# Designing a minibinder against a Fido domain-containing protein

A tryptophan flanked by arginines marks the binding site on this Fido domain-containing protein. Around it lies a mostly helical surface of small, hydrophobic and acidic side chains. None of the binders described here has been made or tested, and all structures and binding effects are predictions.

Target sequence: MIEYLDLEDLLEIACAAVGEDVAVRDYGLLESALARPRASVFGEDAYADLHVKAAALMQSLARNNALADGNKRLAWTASRTFLAINEVGIRAPEDDRFEFVIAVATGGLADLGEIAERLRAWSYSGE

Starting binder, 63 residues: MSNLYKKLIPYFLKEGILTEKEVEEATPEEGAEVLIKTLKELPGPIEYLDDEGKLDYEKRRQR

Predicted structure:
Amino acid sequence: MIEYLDLEDLLEIACAAVGEDVAVRDYGLLESALARPRASVFGEDAYADLHVKAAALMQSLARNNALADGNKRLAWTASRTFLAINEVGIRAPEDDRFEFVIAVATGGLADLGEIAERLRAWSYSGE
Amino acid sequence: MSNLYKKLIPYFLKEGILTEKEVEEATPEEGAEVLIKTLKELPGPIEYLDDEGKLDYEKRRQR
């Protein structure tokens, strides 16, 4: 069973990753991003794969500018936290993380399948 | 304890961040500290991104 982040969770993440003075421009955009992993079409998950769900969350947060500042940090941290609450860790080389986050935020990497595969390549579950 | 802390307990145990005894004995203050530290550590070196998303390789290399 997949665990999801709610708005309270996301705000805690924002405070930690960006700062206690983090400023939200639009709470509706945070809610919209949170809704993506749960999205359904005809009663079925639009994104059944855990890593595609994480990719959708990350893409929305990185691009919708819900915060006044720190949207990229929020996007990365929230997607990592979503994977972590589902017992999936990430081990990524430092340089690759920067390039990945920037590519998602700018639209240089826009395909959810590709974003998900990058996350999966770095993933471990303790097996 | 926050709901996010509770959702992360399996992760804390799996990664060795907390033992089962530490989870059992944590005060709300101790739990909050672990959560904040974990959330700050998950980004890794994302701190090198400036507010406009520009990568600061010079700052990173000087560490």

The binder's helix 1 lies across target I13, A84 and I85, and the end of helix 3 meets target W76 and R80. The following loop and helix 4 reach toward target E94 and F98. Each variant is built on the best design so far, called the working design.

## Helix 1 and the end of helix 3

Let's talk about P10→H and E52→M. Binder P10 rests against target E87, while E52, in the loop, has no lasting contact. The pair leaves predicted binding about the same and is not kept. H10 still meets target E87, and M52 only grazes target D69.

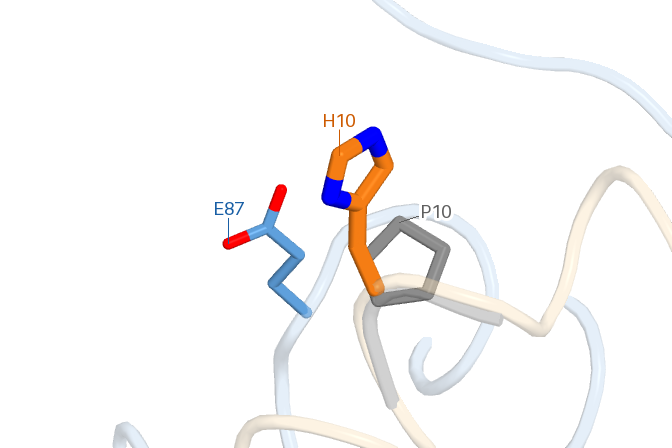
P10→H beside target E87, with the old side chain gray, the new one orange and target residues blue. Here and below, any dashes link polar atoms that lie close in one sampled model; some don't hold up in repeat predictions, and the text doesn't count them.

P43→F replaces a proline that touches target T77 and hydrogen-bonds through its backbone to W76, while R60→Y replaces an arginine paired with target E94 and D95. According to the prediction, this variant binds better, and it becomes the working design. F43 keeps the backbone bond and covers target R80, T81 and A84, displacing binder L42 from the first two. Y60 hydrogen-bonds to target D95 and lies against E94 and F98. Either ring may help by burying more surface.

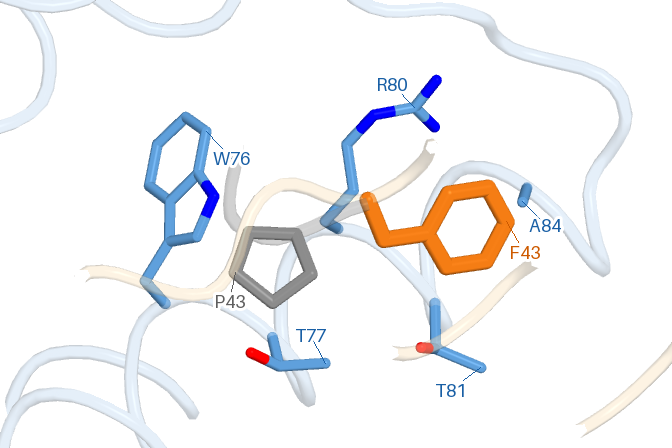
P43→F among target W76, T77, R80, T81 and A84.

Binder Y11 now hydrogen-bonds to target R80 and touches A84, and binder R63 forms a salt bridge with target E94. Following Y11→E and R63→H, the modelled complex is less stable. E11 retains only the A84 contact, and H63 finds no steady partner, so either lost polar interaction could be responsible.

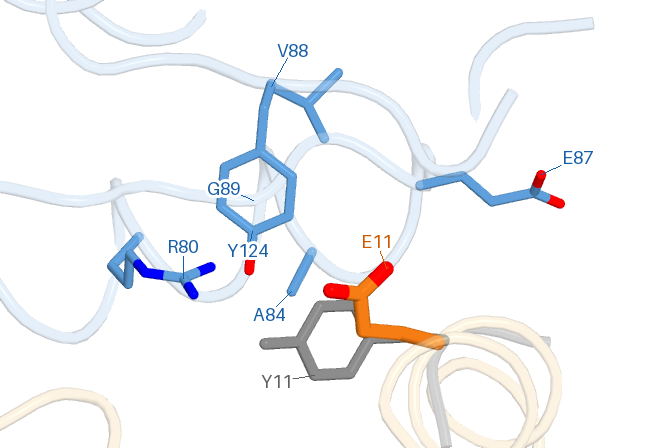
Y11→E near target R80, A84, E87 and Y124.

Consider L4→F with E15→D. Binder L4 nestles among target D9, E12, I13 and T81, and E15 hydrogen-bonds to target Y124. The pair badly hurts predicted binding, and the binder cannot be placed reliably. A ring may crowd the leucine's niche, or the shorter aspartate may fall short of the tyrosine.

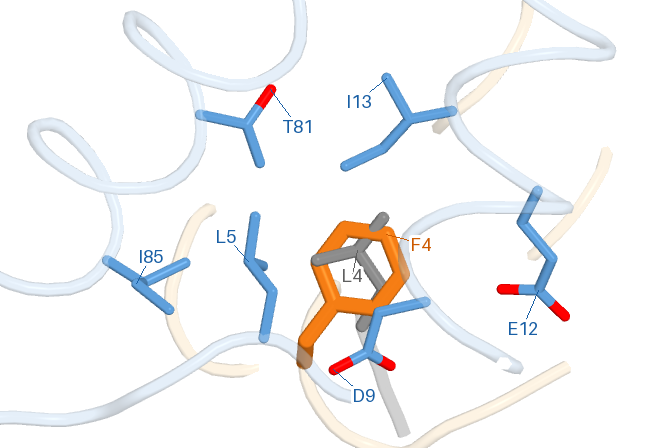
L4→F among target D9, E12, I13, T81 and I85.

L4→N puts a polar group in that same niche, and P10→T replaces the proline beside target E87. This variant is predicted to bind far worse than the working design. There is no dependable structure to inspect, but the loss of hydrophobic packing at position 4 is a plausible cause.

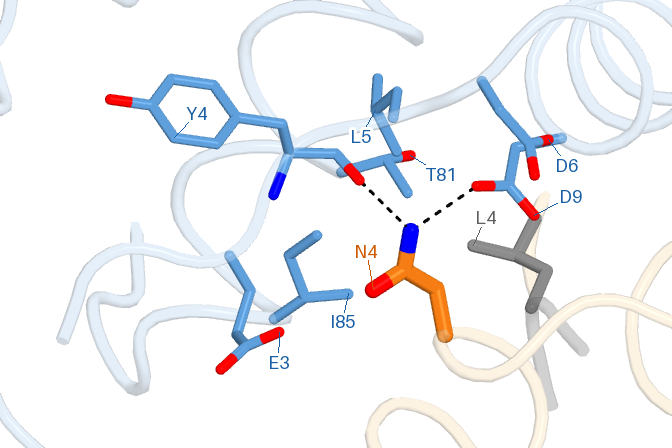
L4→N near target L5, D9, T81 and I85.

Binder F43 covers target R80, T81 and A84, while E52 brushes target K72. Following F43→N and E52→D, the computed complex is about equally stable, so the working design stands. N43 hydrogen-bonds to target T77 and the backbone of A17, and binder L42 returns to target R80. These contacts may compensate for the missing ring.

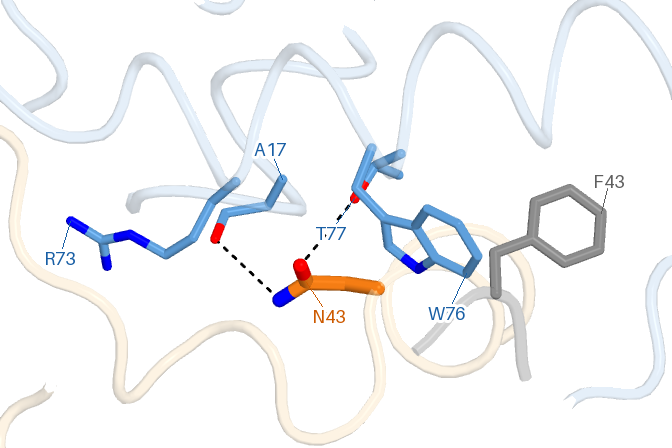
F43→N near target A17, W76 and T77, with the old binder laid onto the new pose.

Let's talk about L8→P and L39→Y. Binder L8 sits on target A84 and I85, and L39 on target I13 and A16. Predicted binding suffers greatly, and no trustworthy arrangement emerges. Proline may disrupt helix 1, and tyrosine may be too large for the space under helix 3.

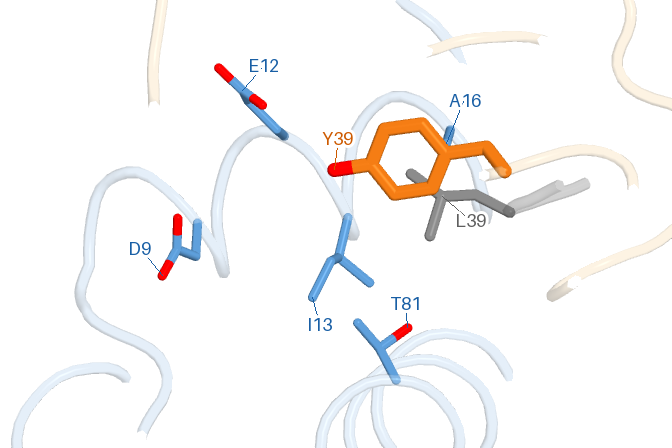
L39→Y beside target E12, I13, A16 and T81.

## The central contacts and the loop toward helix 4

F43→A removes the ring from target R80, T81 and A84, and L55→I alters a loop residue touching target F98. According to the prediction, this variant binds better, and both substitutions are carried forward. A43 tucks against target A17 and T77, while I55 meets target I102. Binder L42 makes backbone hydrogen bonds to target W76 and R80. A small neighbor may let L42 settle there, although I55 could share the credit.

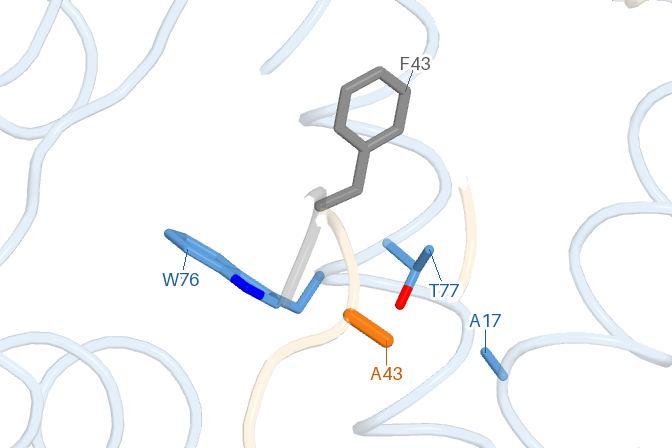
F43→A near target A17, W76 and T77, with the old binder laid onto the new pose.

Binder K40 touches target A16, and L42 now lies against target R80 and T81. Following K40→E and L42→R, the modelled complex is far less stable. E40 hardly reaches A16, and R42 merely skims target R97, with both backbone bonds gone. An arginine is probably unwelcome so close to the positive charge of target R80.

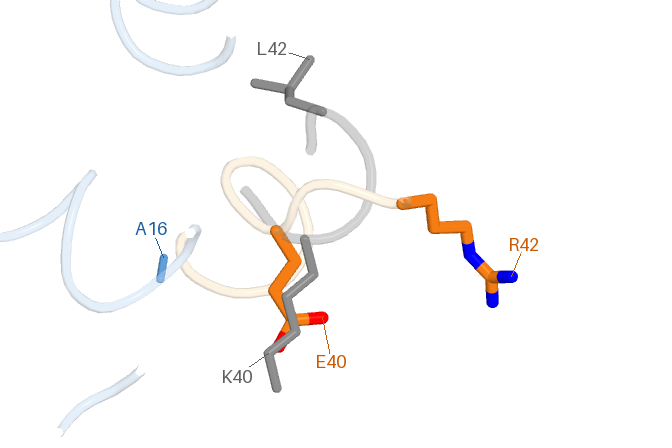
L42→R and K40→E with target A16, the old binder laid onto the new pose.

Take I46→D with Y60→F. Binder I46 leans on target R73, and Y60 at this stage contacts only target F98. The pair helps predicted binding and enters the working design. D46 forms a salt bridge with target R73, which also gains a hydrogen bond to the backbone of binder G44. F60 stays on target F98, joined by binder Y57. Both charge pairing and aromatic packing may contribute.

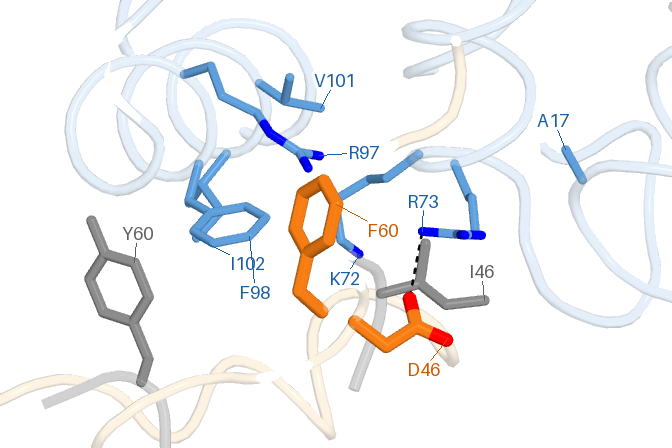
I46→D and Y60→F with target residues including R73, R97 and F98.

A43→L enlarges the residue against target A17 and T77, and F60→Y restores a hydroxyl beside target F98. The variant is expected to bind much like the working design and is set aside. L43 touches target A17 and R73 and makes backbone bonds to W76 and R97, while binder Y57 and Y60 both leave target F98. The gains and losses may cancel.

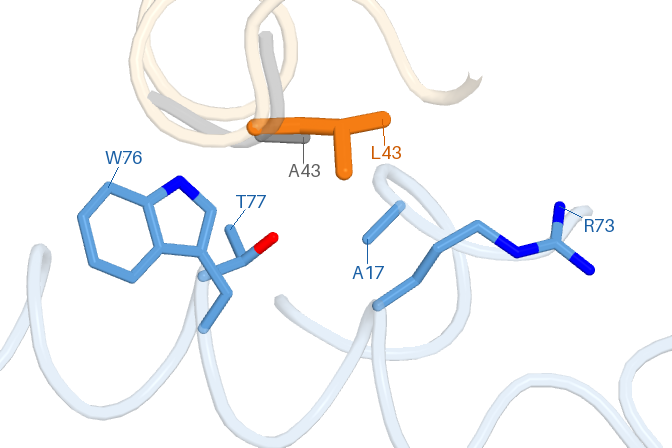
A43→L among target A17, R73, W76 and T77.

## Hydrophobic contacts along the helices

Binder Y11 rests on target A84, and Y57 on target F98. Following Y11→L and Y57→A, the predicted complex is less stable. L11 makes only glancing contact, and A57 nothing steady. Binder E15 also loses target Y124, and F60 loses target F98, suggesting that one or both tyrosines help position their neighbors.

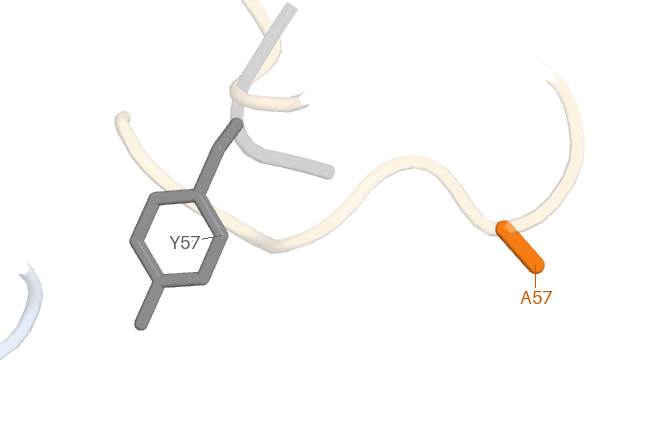
Y57→A with the old binder laid onto the new pose, and no target residue close enough to draw.

Let's talk about L35→K and L42→E. Binder L35 lightly brushes target E12, and L42 lies on target R80 and T81. The pair hurts predicted binding. Yet K35 gains a salt bridge to target E12, and E42 keeps the leucine's contacts while adding a hydrogen bond to target T81. These contacts do not explain the result. The cost of partly burying charges might, as might binder L8 slipping off target A84.

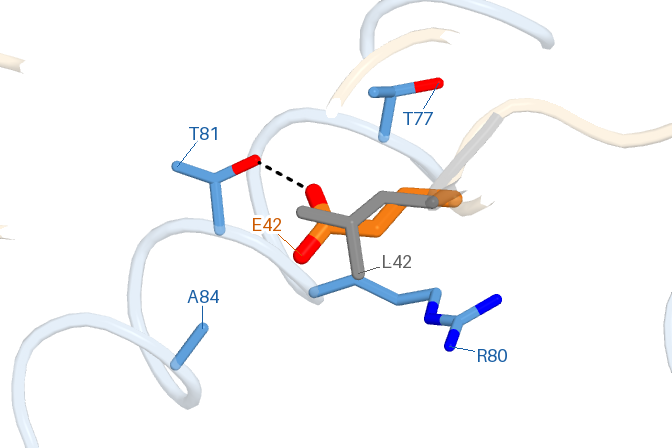
L42→E beside target T77, R80, T81 and A84.

L42→F offers target R80 and T81 a larger hydrophobic partner, and Q62→R changes a residue with no regular contact. According to the prediction, the variant binds about as well as the working design, which stays in place. F42 preserves both backbone bonds and reaches target A84, while binder Y57 and F60 lose target F98. The central site appears to have room for a ring.

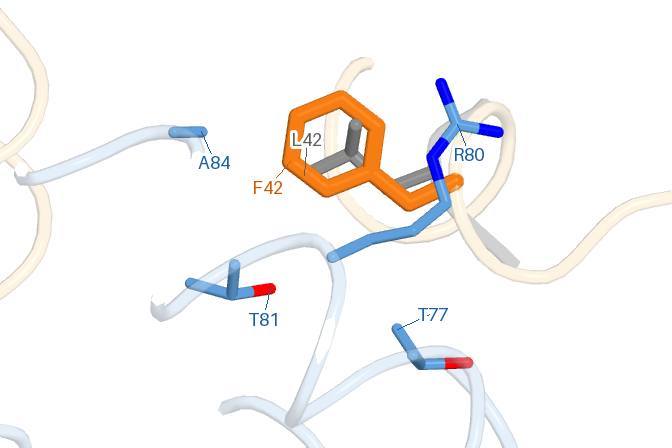
L42→F beside target T77, R80, T81 and A84.

Binder L8 covers target A84 and I85, and Y57 meets target F98. Following L8→M and Y57→H, the computed complex is about as stable as before, and neither substitution is adopted. M8 reproduces the leucine's contacts, as suits a flexible hydrophobic side chain. H57 leaves target F98, apparently at little cost.

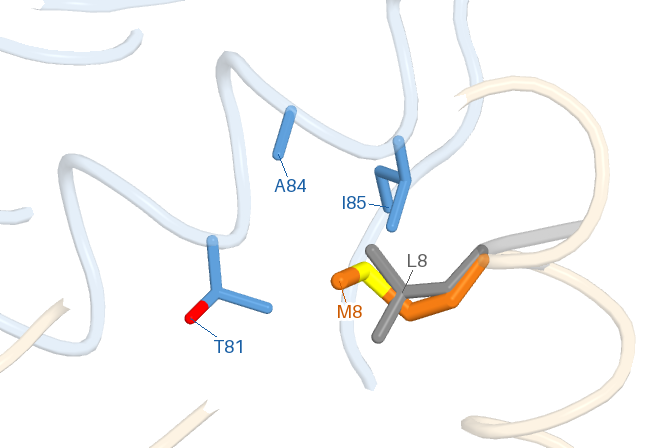
L8→M against target T81, A84 and I85.

Consider L4→Y with E15→Y. Binder L4 fits against target D9, E12 and I13, and E15 hydrogen-bonds to target Y124. Predicted binding falls sharply, leaving no reliable pose. Crowding at position 4 would agree with the phenylalanine variant, but both variants also change E15, so the cause remains uncertain.

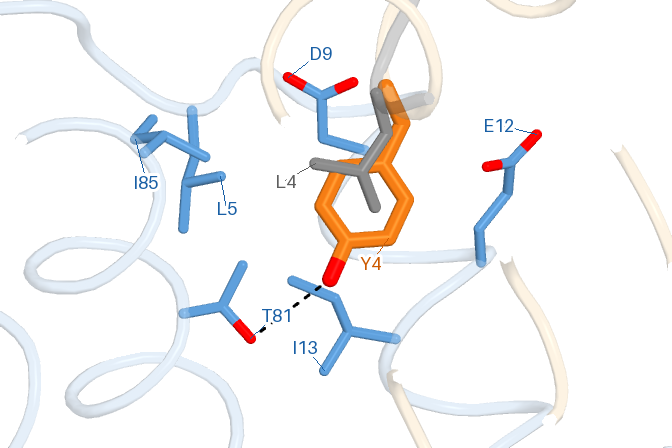
L4→Y among target D9, E12, I13, T81 and I85.

## The whole interface

The best design carries P43→A, I46→D, L55→I and R60→F relative to the start. It is predicted to bind far better than the starting binder, and its interface is modelled with confidence.

Final binder: MSNLYKKLIPYFLKEGILTEKEVEEATPEEGAEVLIKTLKELAGPDEYLDDEGKIDYEKFRQR

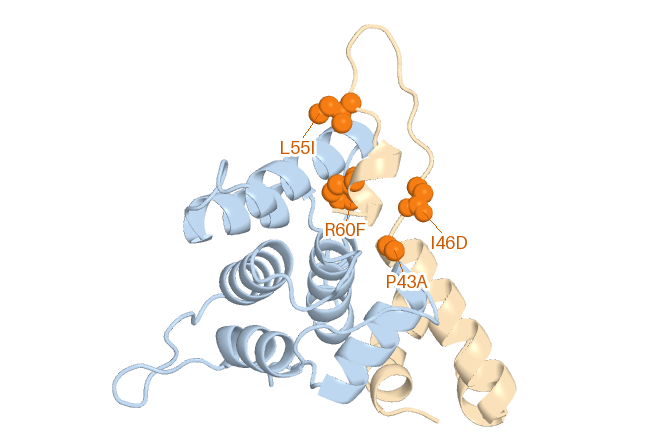
The final complex, with the target pale blue, the binder pale orange and side chains that differ from the start as orange spheres.

At the center, the predictions favor leucine or phenylalanine at binder position 42, with its backbone bonded to target W76 and R80. Alanine suits the more permissive position 43, and aspartate at 46 complements target R73. Binder F60 and Y57 cover target F98, although several variants lose one or both contacts with little net effect.

Along helices 1 and 3, the predictions favor leucines at binder positions 4, 8 and 39 against target I13, A16, A84 and I85, with methionine tolerated at 8. They also favor keeping binder Y11 over target A84 and E15 within reach of target Y124. Binder K7 and K14 pair with target D9 and E87, though neither is varied.

Because the substitutions come in pairs, each single-position preference is an inference. With that limit, the predictions argue against charge at binder position 42, aromatic or polar replacements at 4, proline at 8, a bulky ring at 39, and removal of the tyrosine at 11 or the glutamate at 15.